Let's begin with a phenylalanine. It sits on a strand of our target, a bacterial nucleoid DNA-binding protein from Bacteroidota, with a glycine on either side and its ring against the binder's middle helix. The binder is a 67-residue minibinder with three helices. Every structure and binding outcome here is a model's prediction, and none has been measured in the lab.

Here is the target: MTKQDLITVVGSKTGQNDSHVRPIIEATLDAIKECVQRKEPVYLRGFGTFQPKKRAEKKARNITAGTTIIVPAHEVAHFKPSKSFTINK

And here is the starting binder: MSPKEQFEELLERMVEKLAKIAEKSSPEEVAIMAIIIAFAMEQADELDDEDLEEQIETFGEMYEELQ

Each design makes substitutions in the best binder so far, which we'll call the template.

## Design 1: Positions 25, 47 and 58

We start with Ser25 to Met and Leu47 to Tyr in the loops, and Thr58 to Asp in helix 3. On the target, the serine's backbone hydrogen-bonds to Lys13, the leucine touches Val76 and the threonine touches Pro81.

The predicted interface is better than the starting binder's, so this becomes our template. Those contacts survive, and each residue finds more of the target: Met25 reaches Ile87, Tyr47 adds His78 and a hydrogen bond to the Ala77 backbone, and Asp58 forms a salt bridge with Lys80. Any of these could explain the gain.

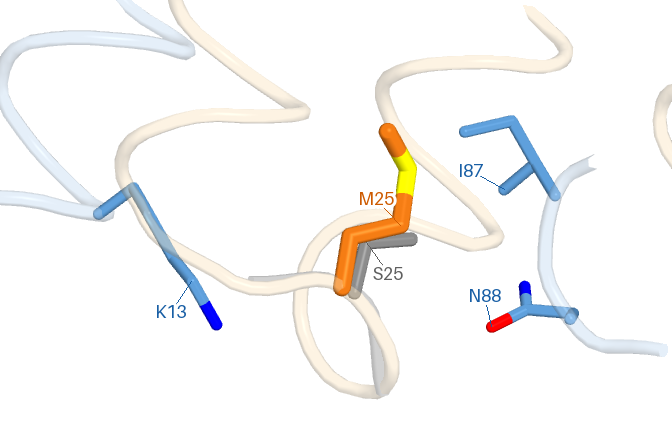
Ser25 to Met near target Lys13, Ile87 and Asn88, with the old side chain gray, the new one orange and the target's residues blue. Throughout, dashed lines are the polar contacts of just the one model drawn; the description keeps to bonds found in a majority of the models.

## Design 2: Positions 32, 36 and 55

Next come Ile32 to Leu and Ile36 to Phe in helix 2, and Gln55 to Tyr in helix 3. Both isoleucines touch target Phe47, our opening phenylalanine, and Ile36 also meets target Phe79. Gln55 contacts target His78 and the Phe79 backbone.

With these in place, the modelled binder falls far short of the template. The new residues keep their partners, but binder Ile35 loses target Ile25 and Leu29. Perhaps the added bulk shifts helix 2.

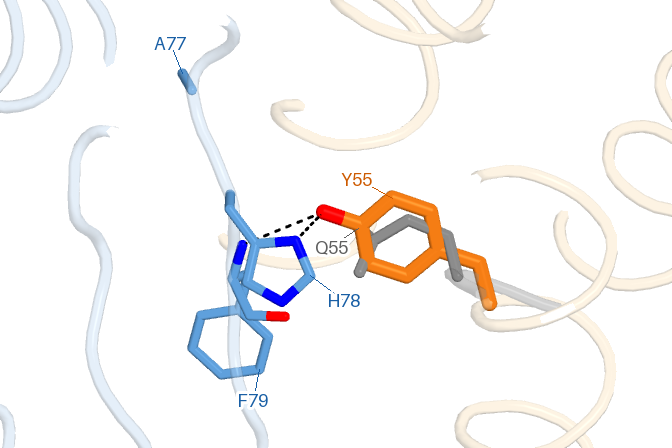
Gln55 to Tyr, with target Ala77, His78 and Phe79.

## Design 3: Position 32

Now take Ile32 to Val alone, at that same contact with target Phe47.

This variant is predicted to be a stronger binder than the template, and we carry it forward. Valine still touches the ring with one carbon fewer, while binder Gln55 loses its hydrogen bond to the target backbone. A smaller side chain may seat more comfortably, but the contacts don't explain the gain.

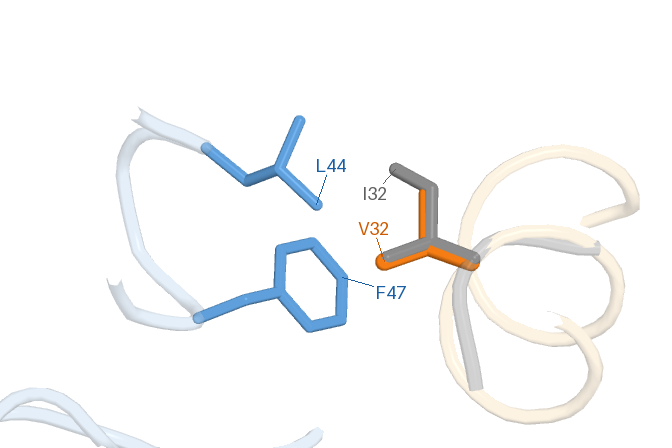
Ile32 to Val beside target Leu44 and Phe47.

## Design 4: Positions 12, 35 and 51

Here each helix changes: Glu12 to Ile, Ile35 to Val and Asp51 to Glu. On the target, Glu12 touches Met1; Ile35 lies against Ile25, Thr28 and Leu29; and Asp51 engages Arg55 and His78.

We try them, and predicted binding drops. Ile12 moves to target Thr2 and Glu51 adds a salt bridge with target Lys53, but Val35 keeps only target Thr28. The lost hydrophobic packing may outweigh the new charge pair.

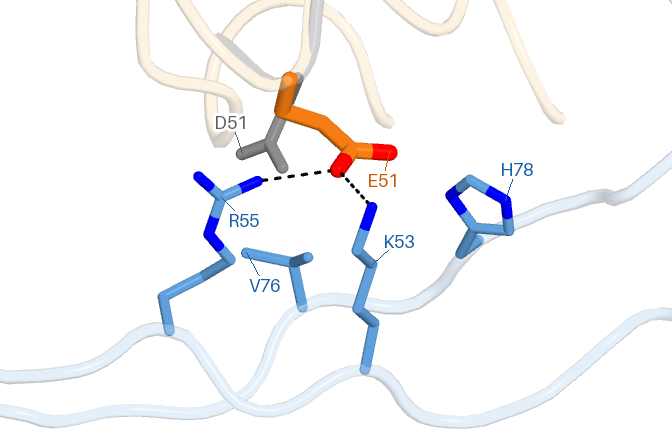
Asp51 to Glu among target Lys53, Arg55, Val76 and His78.

## Design 5: Positions 12, 15 and 27

Consider Glu12 to Asp and Val15 to Ala in helix 1, with Pro27 to Glu in helix 2. The old residues touch the target at Met1, at Met1 and Leu6, and at Lys13, respectively.

The computed interface improves on the template's, and all three substitutions stay. Asp12 hydrogen-bonds to the target's Met1 backbone, Ala15 keeps valine's partners, and Glu27 adds target Thr14. Binder Gln55 also recovers its bond to the target backbone. Shorter side chains may help helix 1 settle, though we can't divide the credit.

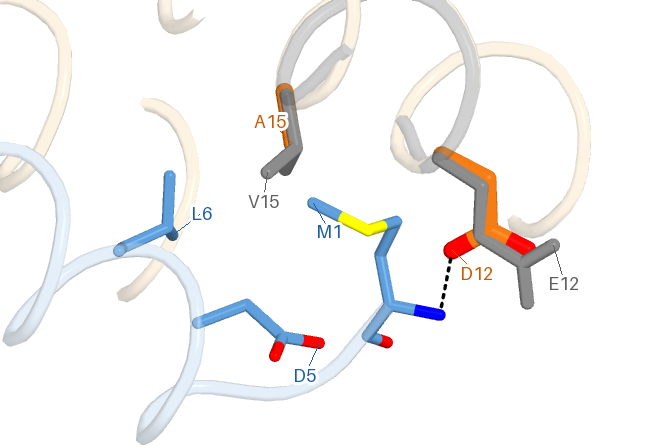
Val15 to Ala and Glu12 to Asp, facing target Met1, Asp5 and Leu6.

## Design 6: Positions 35, 48 and 58

This time we have Ile35 to Tyr, Asp48 to Thr and Asp58 to Tyr. Ile35 occupies the patch around target Leu29, Asp48 grazes target Arg55 from a loop, and Asp58 contacts target Lys80 and Pro81.

So changed, the binder is predicted to underperform the template by a wide margin. The model cannot place it reliably, so we have no new contacts to read. Tyrosine may be too large at 35, and position 58 also loses its charge.

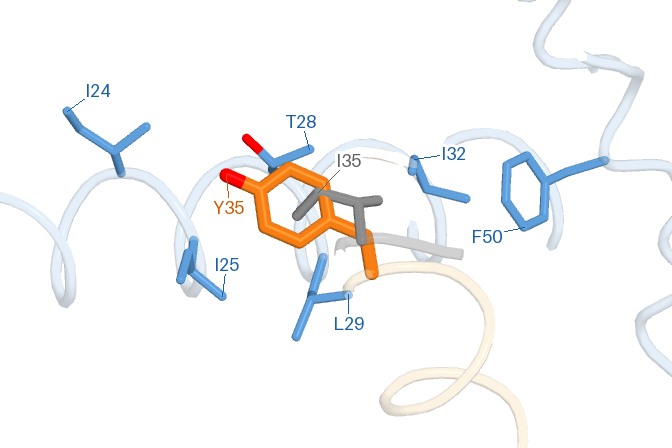
Ile35 to Tyr, with target residues including Ile25, Thr28 and Leu29.

## Design 7: Positions 43, 66 and 67

We turn to Gln43 to Arg in helix 2, plus Leu66 to Gly and Gln67 to Arg at the binder's tail. Gln43 brushes target Lys33 and Ala77. Leu66 rests on target Ile87, and both tail residues make backbone hydrogen bonds to target Lys89.

This is expected to be a much weaker binder than the template. Arg43 puts positive charge beside target Lys33, and neither tail residue holds a steady contact. Repulsion and a loosened helix end could both contribute.

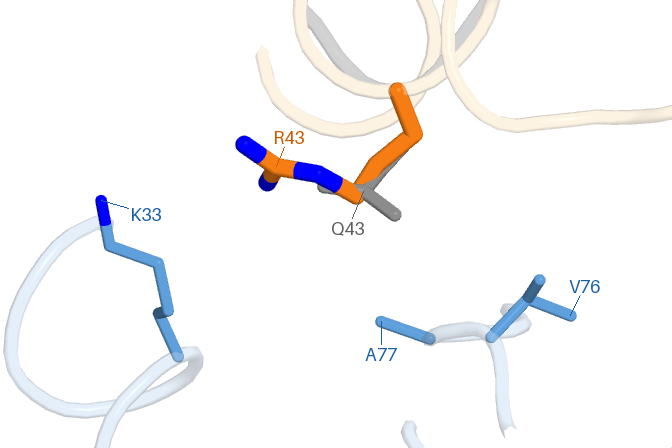
Gln43 to Arg near target Lys33, Val76 and Ala77.

## Design 8: Positions 28, 51 and 58

Now it's Glu28 to His, Asp51 to Thr and Asp58 to Val. Glu28, in helix 2, just reaches target Phe47, while the aspartates form salt bridges with target Arg55 and Lys80.

Binding falls, according to the model. His28 settles against target Phe47, but Thr51 offers target Arg55 only a hydrogen bond, and Val58 retains only target Pro81. Removing two acids from this basic stretch is a plausible cost.

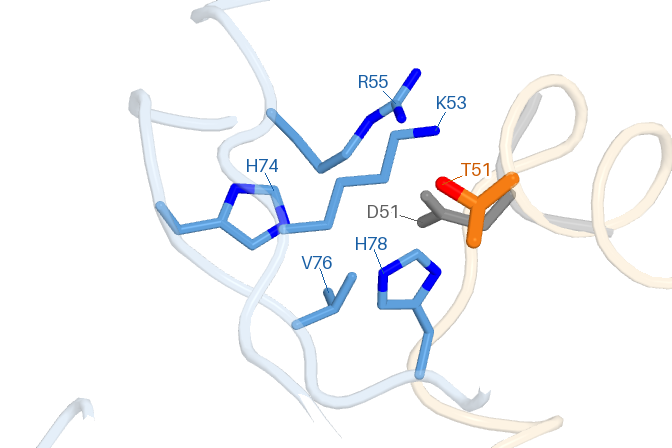
Asp51 to Thr, with target residues including Lys53, Arg55 and His78.

## Design 9: Position 46

Glu46 to Lys reverses a charge at the end of helix 2, where the glutamate skims target Val76.

The predicted interface is about equal to the template's, so the template stays. Lysine makes the same glancing contact, suggesting that charge matters little at this edge.

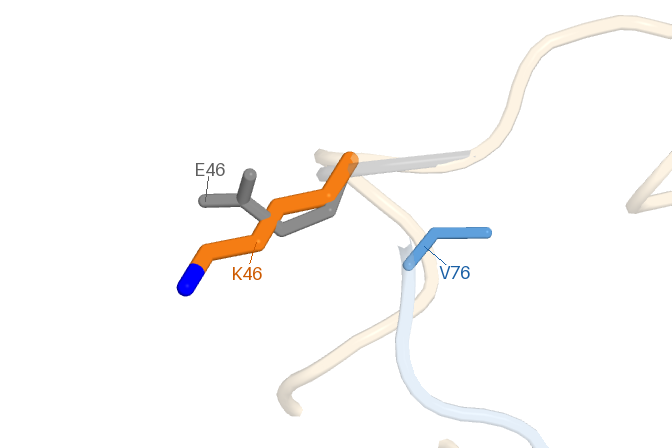
Glu46 to Lys beside target Val76.

## Design 10: Position 24

At the end of helix 1, Lys24 to Ser shortens a side chain that hardly reaches target Asn88 and Lys89.

With serine there, the modelled binder roughly matches the template, which we keep. Serine still grazes target Asn88, and the lysine probably contributes little.

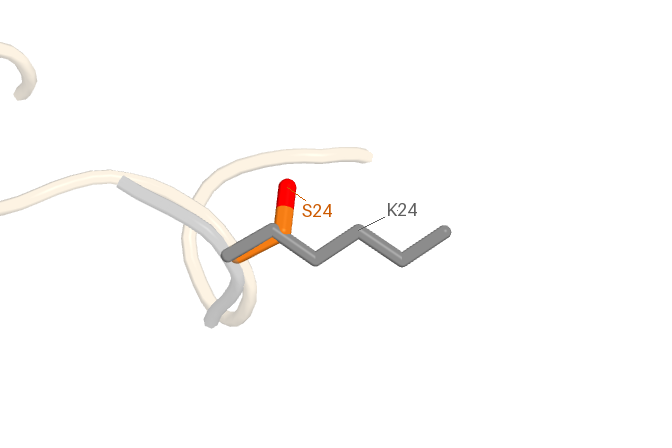
Lys24 to Ser, with no target residue near enough to draw.

## Design 11: Position 38

In the middle of helix 2, Ala38 to Glu replaces a small residue resting against target Leu29.

The variant is predicted to be a far weaker binder, and no dependable bound arrangement emerges. This substitution stands alone, so we can assign the loss to it. Most likely, a tight hydrophobic spot cannot accommodate a longer, charged side chain.

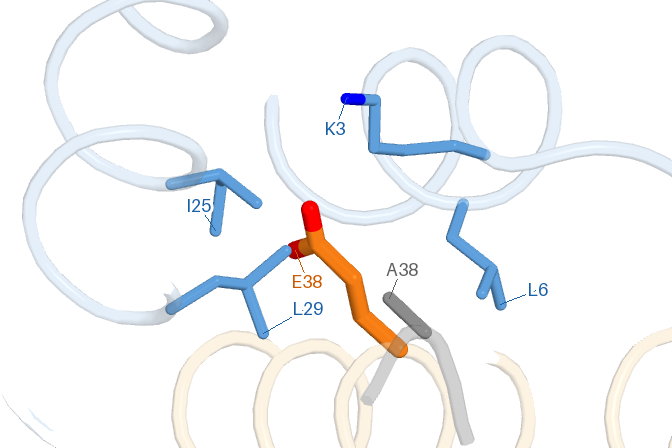
Ala38 to Glu, laid onto the template's pose, with target Lys3, Leu6, Ile25 and Leu29.

## Design 12: Positions 19, 55 and 62

Next are Ala19 to Trp, Gln55 to Ile and Met62 to Trp. Ala19, in helix 1, brushes target Val9. In helix 3, Gln55 contacts target His78 and the Phe79 backbone, and Met62 lies among target Phe79, Pro81 and Phe85.

We try these, and computed binding drops sharply. Trp19 meets target Thr8 and Val9, and Trp62 keeps methionine's partners, but Ile55 loses the hydrogen bond and binder Met33 leaves target Phe47. The big rings may disturb neighbouring packing.

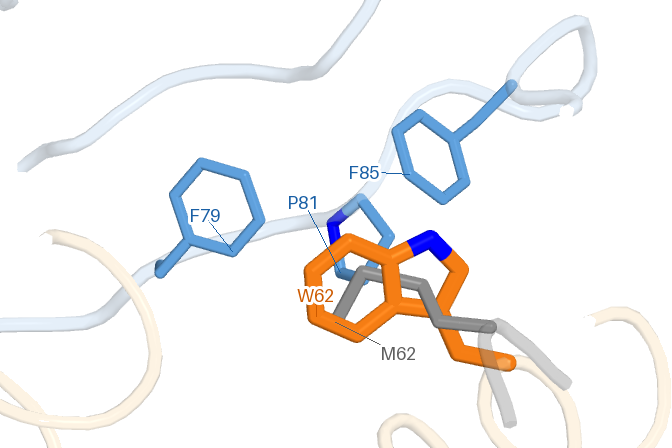
Met62 to Trp against target Phe79, Pro81 and Phe85.

## Design 13: Positions 41, 47 and 54

Take Met41 to Thr, Tyr47 to Met and Glu54 to Asn. From helix 2, Met41 touches target Thr2 and Leu6. Tyr47 lies along target Val76 to His78, and Glu54, in helix 3, pairs with target Lys53 and Arg55.

The modelled interface is worse than the template's. Thr41 has no stable partner, while Met47 and Asn54 only skim theirs. Packing, hydrogen bonding and salt bridges all suffer, and any could be responsible.

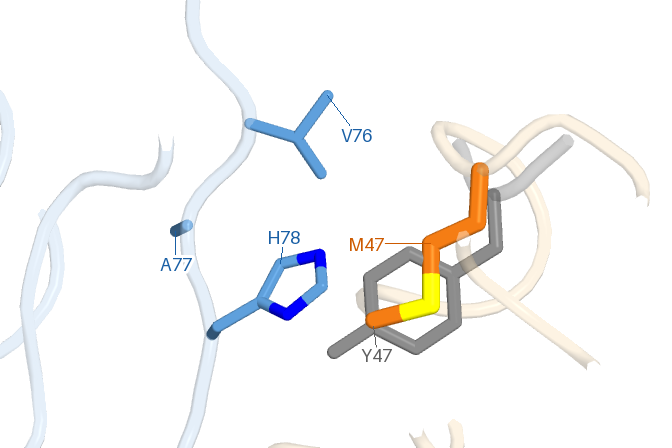
Tyr47 to Met along target Val76, Ala77 and His78.

## Design 14: Positions 27, 41 and 65

Here we have Glu27 to Asn, Met41 to Gln and, late in helix 3, Glu65 to Tyr. On the target, Glu27 touches Lys13 and Thr14, Met41 touches Thr2 and Leu6, and Glu65 touches Phe85.

With these in place, the binder is expected to trail the template. Asn27 keeps its partners and Tyr65 adds target Thr86 and Ile87, while Gln41 trades packing for a hydrogen bond to the target's Met1 backbone. As with threonine, a polar residue at 41 may be a poor exchange for methionine.

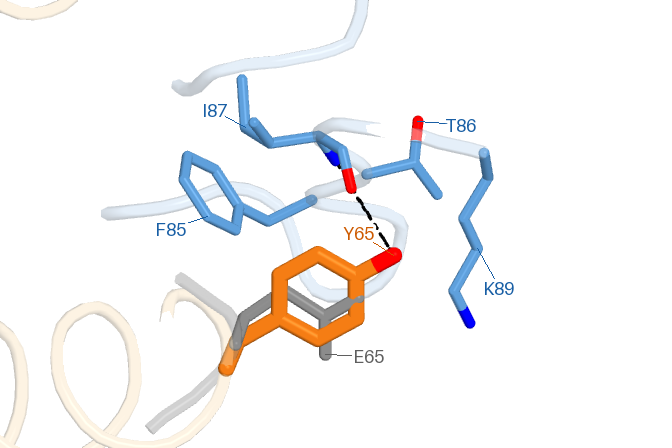
Glu65 to Tyr near target Phe85, Thr86, Ile87 and Lys89.

## Design 15: Positions 15, 39 and 62

These substitutions are all hydrophobic: Ala15 to Ile, Phe39 to Ile and Met62 to Phe. Ala15 touches target Met1 and Leu6. Phe39, in helix 2, spans target Leu29, Ile32, Lys33, Phe50 and Ala77, and Met62 meets target Phe79, Pro81 and Phe85.

The result is a much weaker predicted binder. Positions 15 and 62 keep their partners, but Ile39 misses target Lys33 and Ala77, and binder Met41 loses target Leu6. Shape seems to matter here as well as hydrophobicity.

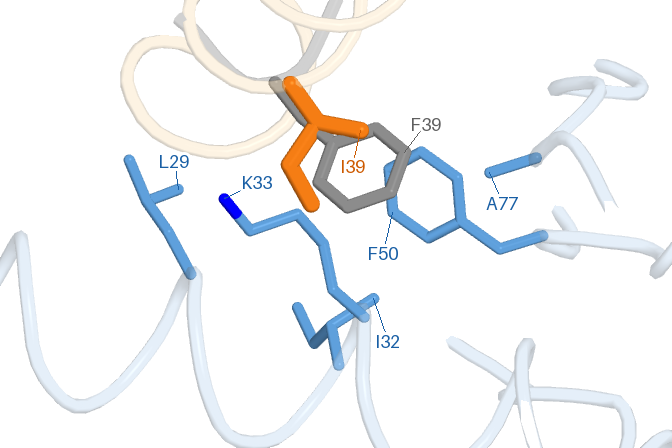
Phe39 to Ile among target Leu29, Ile32, Lys33, Phe50 and Ala77.

## Design 16: Positions 33, 35 and 43

Within helix 2, we have Met33 to Ile, Ile35 to Phe and Gln43 to Phe. Met33 touches target Phe47 and Phe85, Ile35 covers the patch around target Leu29, and Gln43 grazes target Lys33 and Ala77.

Binding falls steeply in the model, which finds no trustworthy placement. This echoes the design with tyrosine at 35 and suggests that a ring doesn't fit there, although neither ring is tested alone.

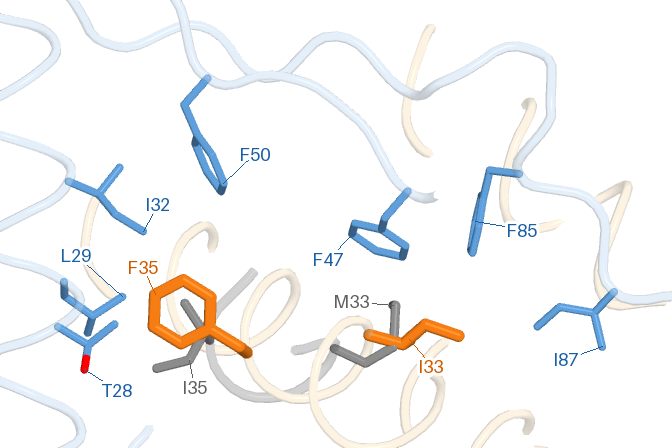
Ile35 to Phe and Met33 to Ile, with target residues including Thr28, Leu29, Phe47 and Phe85.

## What the target wants

The best overall is Design 5, predicted to bind far better than the start. It carries Glu12 to Asp, Val15 to Ala, Ser25 to Met, Pro27 to Glu, Ile32 to Val, Leu47 to Tyr and Thr58 to Asp.

Its sequence is: MSPKEQFEELLDRMAEKLAKIAEKMSEEEVAVMAIIIAFAMEQADEYDDEDLEEQIEDFGEMYEELQ

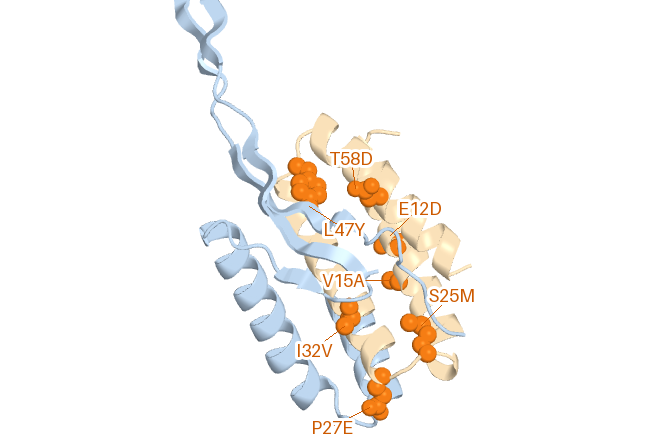
The whole complex, with the target pale blue, the binder pale orange and side chains that differ from the start as orange spheres.

The predictions favor a closely fitted hydrophobic face on the binder's helix 2. Val32, Met33 and Ile36 meet target Phe47; Ile35, Ala38 and Phe39 gather around target Leu29; and Met41 covers target Leu6. Beyond that core, they favor binder Tyr47 along the target strand, a flexible Met62 by target Phe79 and Phe85, and Met25 and Leu66 on target Ile87. Acids at binder positions 51, 54 and 58 complement target Lys53, Arg55 and Lys80, while short side chains at binder positions 12 and 15 suit the target's N-terminus.

The cleanest evidence is for valine at binder position 32 and against glutamate at 38, with 24 and 46 tolerating the changes tried. The grouped substitutions argue, less directly, against rings at 35, extra bulk at 36 or 62, polar residues at 41, positive charge at 43, glycine at 66, and giving up either the ring at 39 or those helix 3 acids.